Side-chain replacements in a minibinder against a histidine triad protein

The site on this histidine triad (HIT) protein, from Bacteria candidate phyla, mixes nonpolar side chains with charged groups and loop backbone. A binder must cover the former without stranding the latter away from water. All structures and binding effects described here are computed, not measured.

Target sequence: MAKYEPTTKDNKCVFCEIVKGNIPAPIFWESDTHMCFLAIDPNTEGFSVVISKEHFDSDPLSLPDEDLGKLIIASKKAAKVLENYFKDVGRVGFIIEGMGINHIHTKLFPMHGTGHLKGGKWEQLLFSHKEDIWIEKYDGYIISAGSKMADLEKLKDLALKLKNSQK

Starting 76-residue minibinder: GSFVSLGMSEEDLKTYALWIYYMAPDMEPVEEDDDSAVYERGQFRLRVSKKSNIIVLEVRNDDGNTRTVEMEYESN

Predicted starting complex, target first:
Amino acid sequence: MAKYEPTTKDNKCVFCEIVKGNIPAPIFWESDTHMCFLAIDPNTEGFSVVISKEHFDSDPLSLPDEDLGKLIIASKKAAKVLENYFKDVGRVGFIIEGMGINHIHTKLFPMHGTGHLKGGKWEQLLFSHKEDIWIEKYDGYIISAGSKMADLEKLKDLALKLKNSQK
Amino acid sequence: GSFVSLGMSEEDLKTYALWIYYMAPDMEPVEEDDDSAVYERGQFRLRVSKKSNIIVLEVRNDDGNTRTVEMEYESN
Repeated sequence: MAKYEPTTKDNKCVFCEIVKGNIPAPIFWESDTHMCFLAIDPNTEGFSVVISKEHFDSDPLSLPDEDLGKLIIASKKAAKVLENYFKDVGRVGFIIEGMGINHIHTKLFPMHGTGHLKGGKWEQLLFSHKEDIWIEKYDGYIISAGSKMADLEKLKDLALKLKNSQK
Repeated sequence: GSFVSLGMSEEDLKTYALWIYYMAPDMEPVEEDDDSAVYERGQFRLRVSKKSNIIVLEVRNDDGNTRTVEMEYESN
């Protein structure tokens, strides 16, 4: 059974190591305070993670208001890069659930195949037979789904294209 | 999309070994003894030594073929 245990102790944070440059990541957007890189196990093309360069715990309710706001603004800037690059994307979704890696982050998911729906009507996508779901008690945490781990060269290639699209 | 394959460069495989190593505190080992713990994520199986700074990554494709990469991590 999977658990969530904070990893802030003793320098064991993968996102901090990426910020330090000790672990390569397919970064395509960066500012003085934040960066965005392509997820290594994306469930759709361009699925991305926006992190603060400063380490904050992943629970958004534990952040000072100003730092949480800066994360949302950084996420918007990175998401615009994705939306501009992917012409078939009508909207980029934002998720902050605070699970997985204990370092504050926003997950960005480009909704491919929806570019024709900008300004129009959107059909809801349901992954369940039930259209109405009530959760009385959670038996565990929820988190966005991943997929198989992607070829890192393909992620580097996409990240370079995303970078170049900004010039 | 394209997924991890046995043809990936050694450098890229070592990068993913480091990713898994630094994610391991949030993972349950699939095997563990006095000498090592083993973690699985996707196509990867990572053995982390308890007695040295050596990690060993095994990558398996859908055909059952495997590739192994050994490296040292820095603990500074």

Each trial is compared with the reference, the best design so far. Replaced residues always belong to the binder, and the partners they touch belong to the target.

The first trial is p.Tyr16Met/p.Glu28Asp. Helical Tyr16 lies against target Ile40, Met149 and Leu152 and hydrogen-bonds to the Ala150 backbone, while Glu28 forms a salt bridge with Lys3. The pair appears strongly detrimental to predicted binding, and no reliable pose emerges. Methionine lacks the ring and hydroxyl, and aspartate has less reach, so either could be responsible.

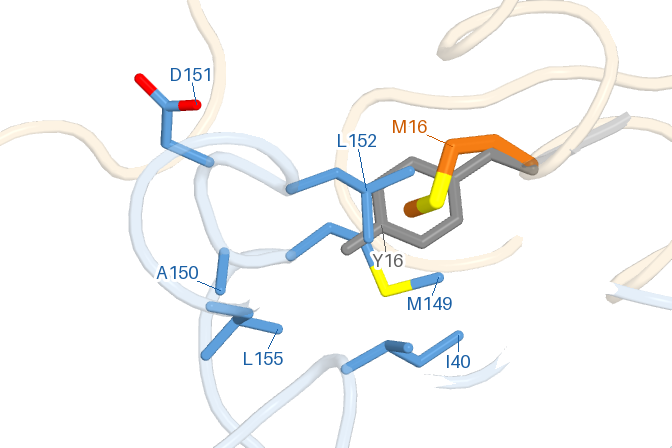
Position 16 in p.Tyr16Met near Ile40, Met149 and Leu152, with the old side chain gray, the new one orange and target residues blue. Dashes in these pictures mark polar contacts in a single prediction; some don't hold up in repeat predictions, and the text doesn't count them.

Next comes p.Thr15Val/p.Asp26Asn/p.Gln43Trp. Thr15 rests on target Pro24 and Leu152, Asp26 grazes the Lys3 region and Ile101, and Gln43 touches Lys148 and hydrogen-bonds to the Met149 backbone. Given these replacements, the model would expect diminished binding. Valine keeps threonine's contacts and asparagine stays peripheral. Tryptophan meets Met149 without the hydrogen bond, and binder Ser2 loses its backbone bond to Asp151, suggesting poorer attachment along this target loop.

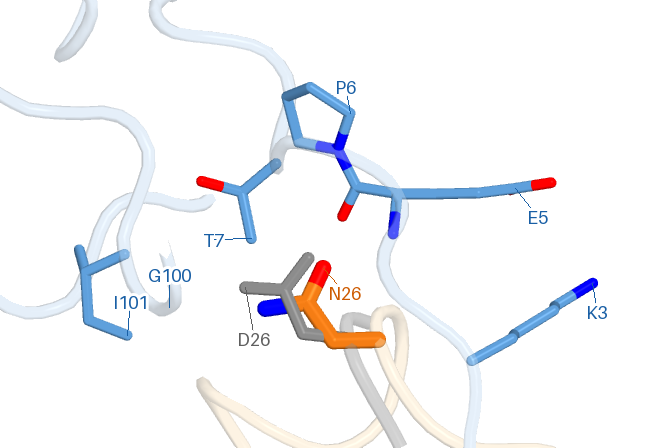
The p.Asp26Asn replacement near target Lys3, Glu5 and Ile101.

In p.Phe3Arg/p.Leu18Glu/p.Phe44Ile, the original residues contact target Lys148, Ile23 and Met149, respectively. The variant's predicted grip loosens greatly, and its placement is uncertain. Putting a positive charge beside lysine and a negative one against isoleucine is plausibly costly.

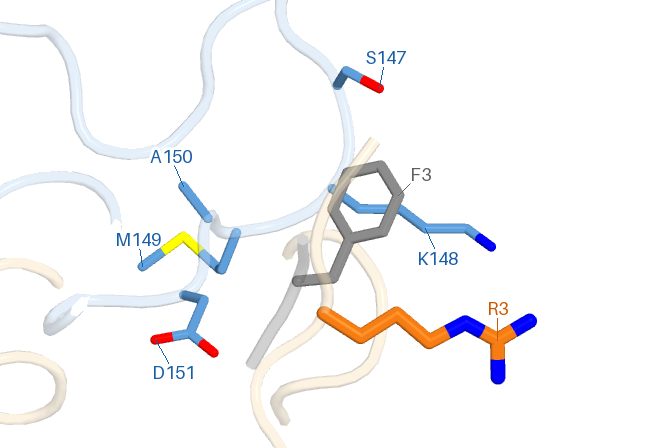
The p.Phe3Arg replacement beside target Lys148 and Met149.

The p.Ser2Asn/p.Tyr16Leu/p.Met23Arg/p.Glu28Met trial revisits Tyr16 and Glu28. It also alters Ser2, which touches target Lys154 and pairs backbones with Asp151, and Met23, which covers Val14 and Ile101. With these replacements, predicted binding weakens, and no dependable pose results. The tyrosine hydroxyl and salt-bridging carboxylate are gone and arginine brings charge to a nonpolar patch, but these effects cannot be separated.

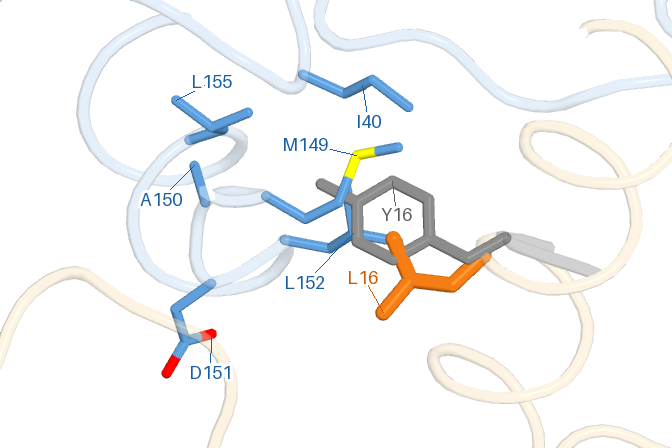
The p.Tyr16Leu replacement among target Ile40, Met149 and Leu152.

In p.Val4Tyr/p.Thr15Asn/p.Glu28Leu, the outgoing Val4 touches target Met149 and shares a backbone hydrogen bond with it. Thr15 contacts Pro24 and Leu152, and Glu28 pairs with Lys3. Applied to the reference, the set disfavors modelled binding and leaves the pose unresolved. Tyrosine may crowd the backbone pairing, asparagine is polar for its surroundings, and leucine cannot form a salt bridge.

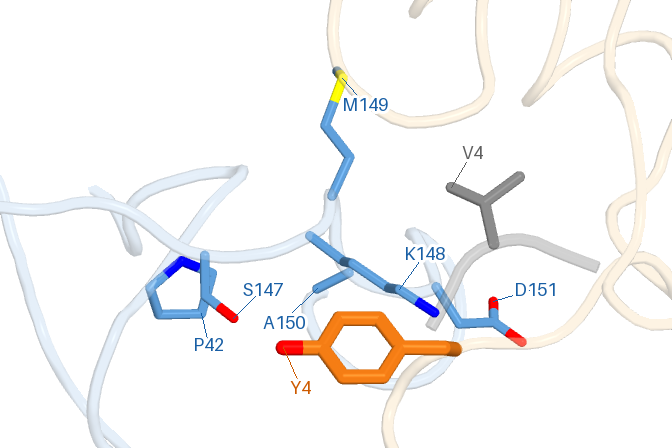
The p.Val4Tyr replacement near target Met149, with the variant overlaid on the earlier design's pose.

The p.Tyr21Phe/p.Pro25Gln/p.Asp26Glu trial concerns the end of the first helix. Tyr21 and Pro25 touch target Lys12, Pro25 also meets Thr7, and Asp26 makes only glancing contact. The combination appears highly detrimental to computed binding, with no trustworthy pose. These modest contacts do not explain so large an effect.

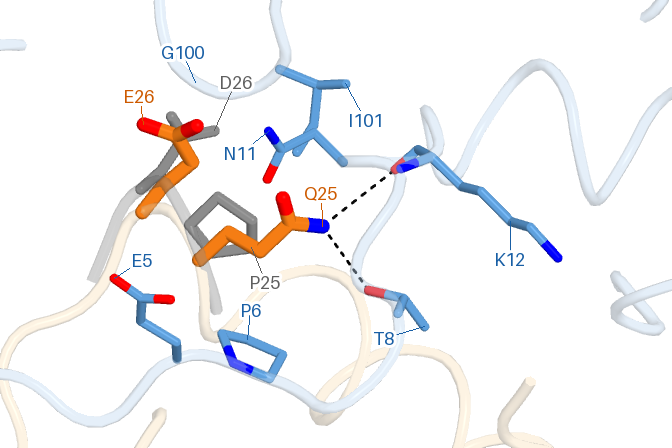
The p.Pro25Gln/p.Asp26Glu replacements near target Glu5, Lys12 and Ile101.

The next trial, p.Thr15Met/p.Tyr16Ile/p.Tyr22Ser, alters Thr15 and Tyr16, both beside target Leu152, and Tyr22, which spans Lys12, Val14, Glu17 and Ile23. Given this set, the model would expect greatly diminished binding, and it cannot place the binder reliably. Removing both rings probably leaves nonpolar target surface uncovered.

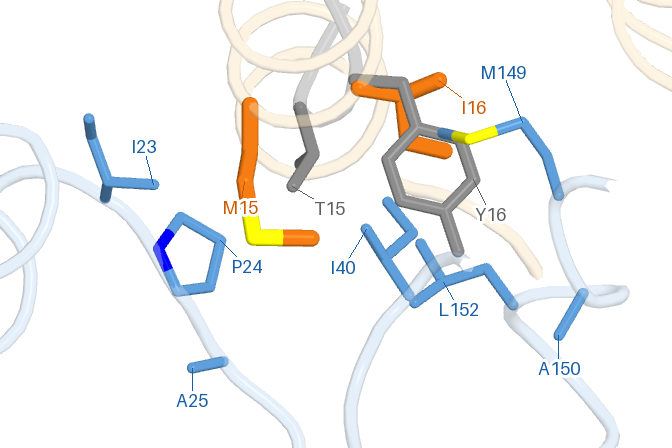
The p.Thr15Met/p.Tyr16Ile replacements near target Pro24, Ile40 and Leu152.

In p.Phe3Ser/p.Asp12Ser/p.Tyr21Leu/p.Pro25His, the original Phe3 touches target Lys148, and Tyr21 and Pro25 touch Lys12. Binder Asp12 contacts Leu152 and bridges to Lys156, but sits near the acidic Asp151 and Glu153. The variant's predicted grip neither tightens nor loosens appreciably, and the reference stands. Ser12 hydrogen-bonds to Glu153 and His25 keeps proline's contacts, while Ser3 and Leu21 disengage and the backbone bonds at binder positions 2 and 4 disappear. Relief of charge repulsion may offset the losses.

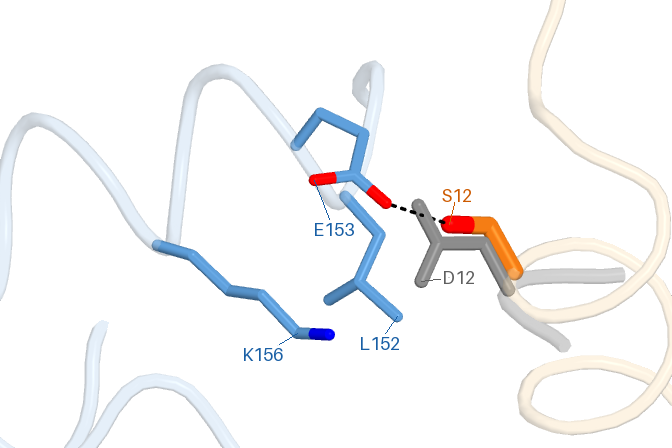
The p.Asp12Ser replacement beside target Leu152, Glu153 and Lys156.

The p.Met8Gln/p.Arg41Lys trial changes Met8, which only brushes target Asp151 and Leu152, and Arg41, which touches Met149 and forms a salt bridge with target Asp41. With this pair, predicted binding improves, and the variant becomes the reference. Lysine preserves arginine's interactions and glutamine remains marginal, so the contacts do not account for the gain.

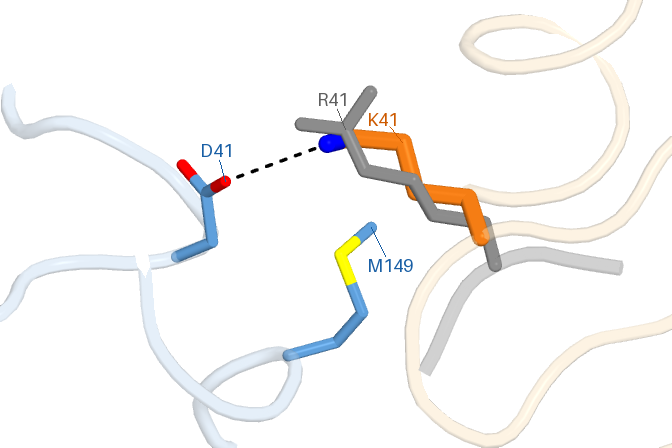
The p.Arg41Lys replacement beside target Asp41 and Met149.

In p.Pro25Gln/p.Lys41Tyr/p.Ile54Thr, Pro25 starts against target Lys12, Lys41 holds the Asp41 salt bridge, and Ile54 has no lasting partner. Applied to the new reference, the set strongly disfavors predicted binding, and no convincing pose is found. Losing the positive charge is a plausible cause, although Gln25 also appeared in an earlier large decline and Thr54 could disturb the binder's own strand.

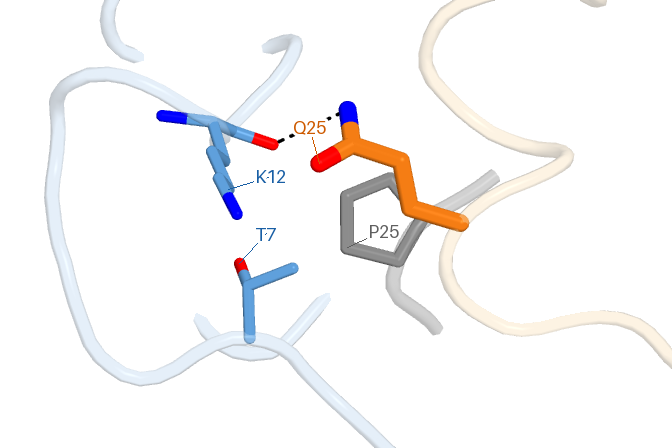
The p.Pro25Gln replacement near target Thr7 and Lys12.

The p.Tyr16Leu/p.Tyr21Glu trial removes Tyr16 from its Ile40, Met149 and Leu152 site, along with Tyr21, which now hydrogen-bonds to target Lys12. The pair appears very detrimental to modelled binding, and the pose is indeterminate. Glutamate could in principle pair with lysine, which casts suspicion on Leu16. Every variant lacking Tyr16 fares worse, though none changes it alone.

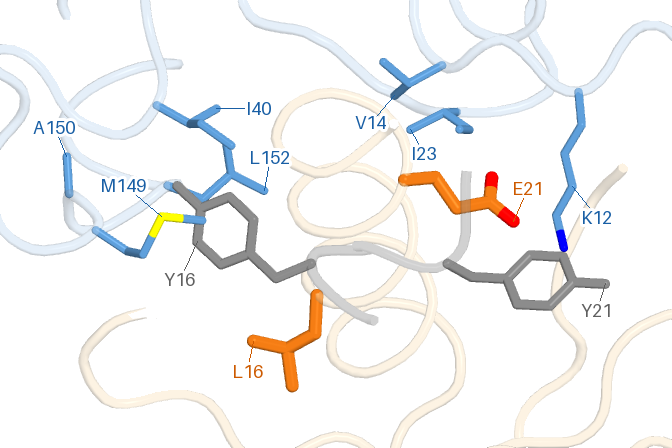
The p.Tyr16Leu/p.Tyr21Glu replacements near target Lys12, Ile40 and Leu152, overlaid on the earlier design's pose.

In p.Ser2Pro/p.Val4Ala/p.Pro25Ala, the original Ser2 and Val4 bond through their backbones to target Asp151 and Met149, and Pro25 touches Lys12. Given these replacements, the model would expect improved binding, and all are carried forward. Both backbone bonds and the Lys12 contact persist, although Ala4 gives up packing on Met149. Binder Gly1 gains a hydrogen bond to Lys154, and Gln8 settles against Asp151. Proline's rigidity and alanine's small size may help seat the amino terminus.

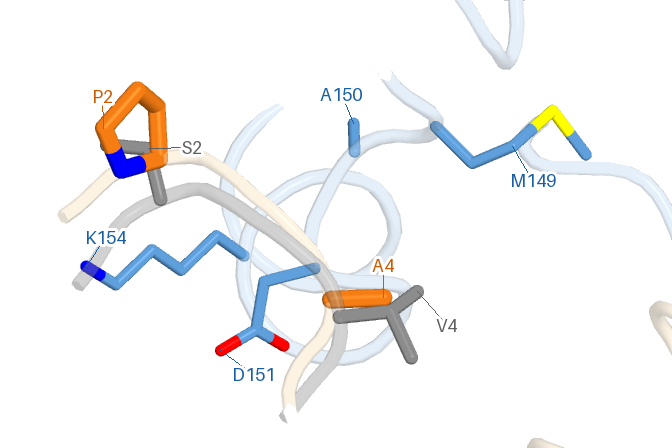
The p.Ser2Pro/p.Val4Ala replacements along target Met149, Asp151 and Lys154.

The p.Trp19Val/p.Tyr22Ile/p.Asp26Ile trial reaches the middle of the interface. Trp19 contacts target Val14, Ile18, Ile23, Ala25, Phe37 and Ile40 and hydrogen-bonds to the Pro24 backbone. Tyr22 lies alongside, and Asp26 now touches Ile101. The predicted grip loosens sharply, with no credible pose. Valine can neither fill an indole's space nor donate its hydrogen bond, a likely but unisolated cause.

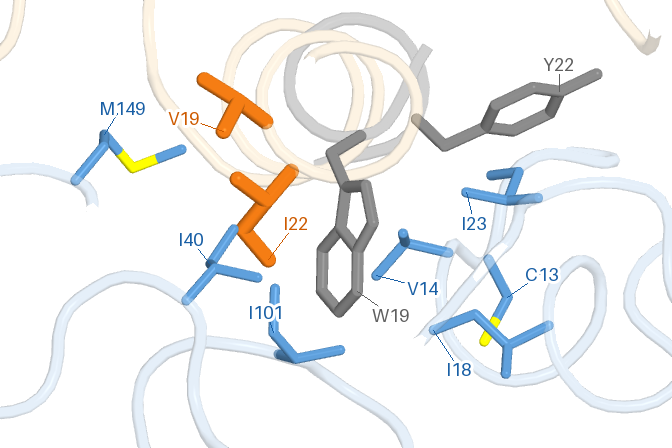
The p.Trp19Val/p.Tyr22Ile replacements near target Val14, Ile23 and Ile40, overlaid on the earlier design's pose.

In p.Phe3Tyr/p.Gly42Ser/p.Lys51Asn/p.Asp63Glu, Phe3 initially leans on target Lys148, Gly42 scarcely reaches it, and Lys51 and Asp63 have no steady partners. With this set, predicted binding improves, giving a new reference. Tyr3 keeps the lysine contact and hydrogen-bonds to Ser147. Ser42 takes over Lys148 packing from binder Gln43 and bonds to the Met149 backbone. These added hydrogen bonds probably matter more than positions 51 and 63, which stay off the interface.

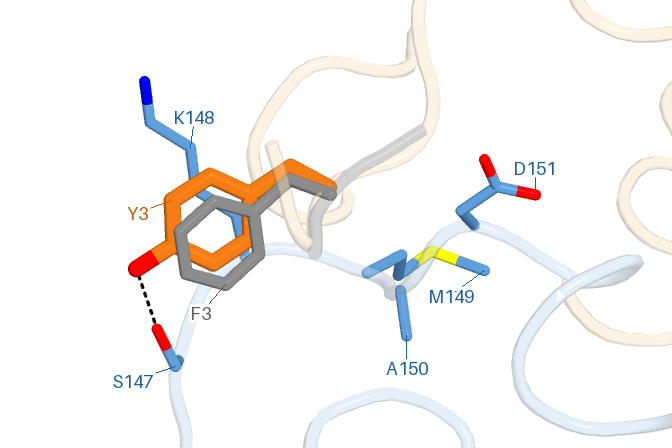
The p.Phe3Tyr replacement beside target Ser147 and Lys148.

The p.Tyr3Phe/p.Ala25Leu/p.Glu28Asp/p.Gln43Pro trial alters Tyr3, Glu28 and Gln43, which make polar bonds to target Ser147, Lys3 and Met149, and Ala25, now barely reaching Lys12. Applied to the reference, it heavily disfavors computed binding. Leu25 packs against Lys12, but those polar bonds all vanish, and binder Tyr16, Leu18 and Trp19 lose some packing. Earlier references also had Phe3, so the shorter acid and the proline, which lacks a backbone donor, are likelier causes.

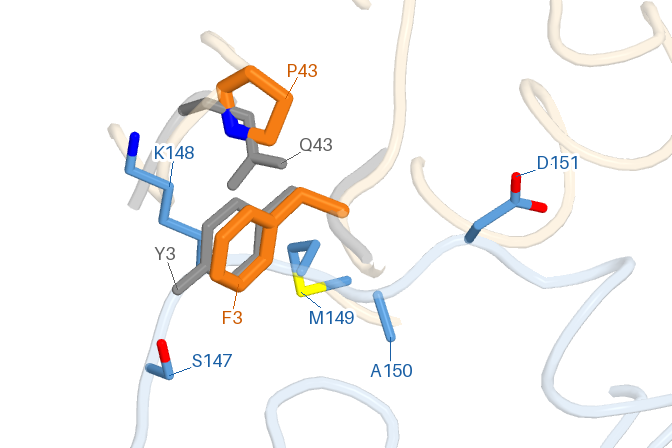
The p.Tyr3Phe/p.Gln43Pro replacements near target Ser147, Lys148 and Met149.

In p.Tyr22Ala/p.Met23Phe/p.Gln43Tyr, the outgoing Tyr22 covers target Lys12, Val14, Glu17 and Ile23, Met23 touches Val14 and Ile101, and Gln43 bonds to the Met149 backbone. The set appears severely detrimental to predicted binding. Ala22 retains only Val14, Phe23 only Ile101, and Tyr43 trades the hydrogen bond for Lys148 contact. Binder Tyr21 also releases Lys12, suggesting that this end of the helix is less well seated.

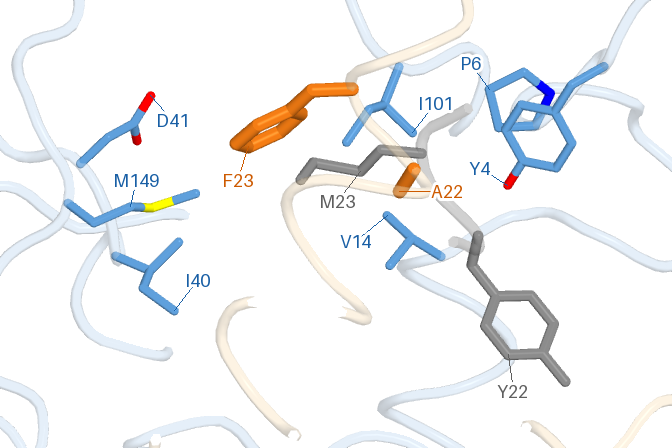
The p.Tyr22Ala/p.Met23Phe replacements near target Val14 and Ile101.

The best design carries p.Ser2Pro/p.Phe3Tyr/p.Val4Ala/p.Met8Gln/p.Pro25Ala/p.Arg41Lys/p.Gly42Ser/p.Lys51Asn/p.Asp63Glu. It is predicted to bind far better than the starting design, with a confidently modelled interface.

Final sequence: GPYASLGQSEEDLKTYALWIYYMAADMEPVEEDDDSAVYEKSQFRLRVSKNSNIIVLEVRNDEGNTRTVEMEYESN

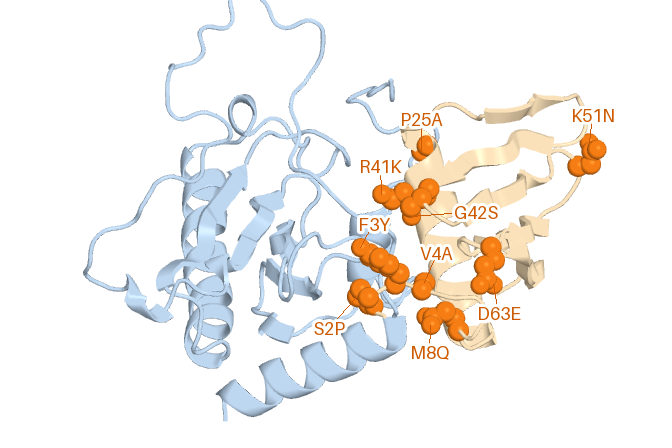
The final complex, with the target pale blue, the binder pale orange and side chains that differ from the start shown as orange spheres.

Because replacements came in groups, individual preferences remain inferences. The predictions favor an aromatic helix face of Tyr16, Trp19 and Tyr22, flanked by Leu18 and Met23, over the target's nonpolar patch, with Tyr16 and Trp19 also bonding to its backbone. Along target Ser147 to Lys154, they favor backbone pairing through compact residues at binder positions 2 and 4, and hydrogen bonds from Tyr3, Ser42 and Gln43. They also favor glutamate at binder position 28 for target Lys3 and a positive residue at 41 for target Asp41. The changes to avoid are shrinking the central aromatics, placing charge against nonpolar surface, shortening or neutralizing those two salt-bridging residues, and putting proline or a bulky ring at position 43.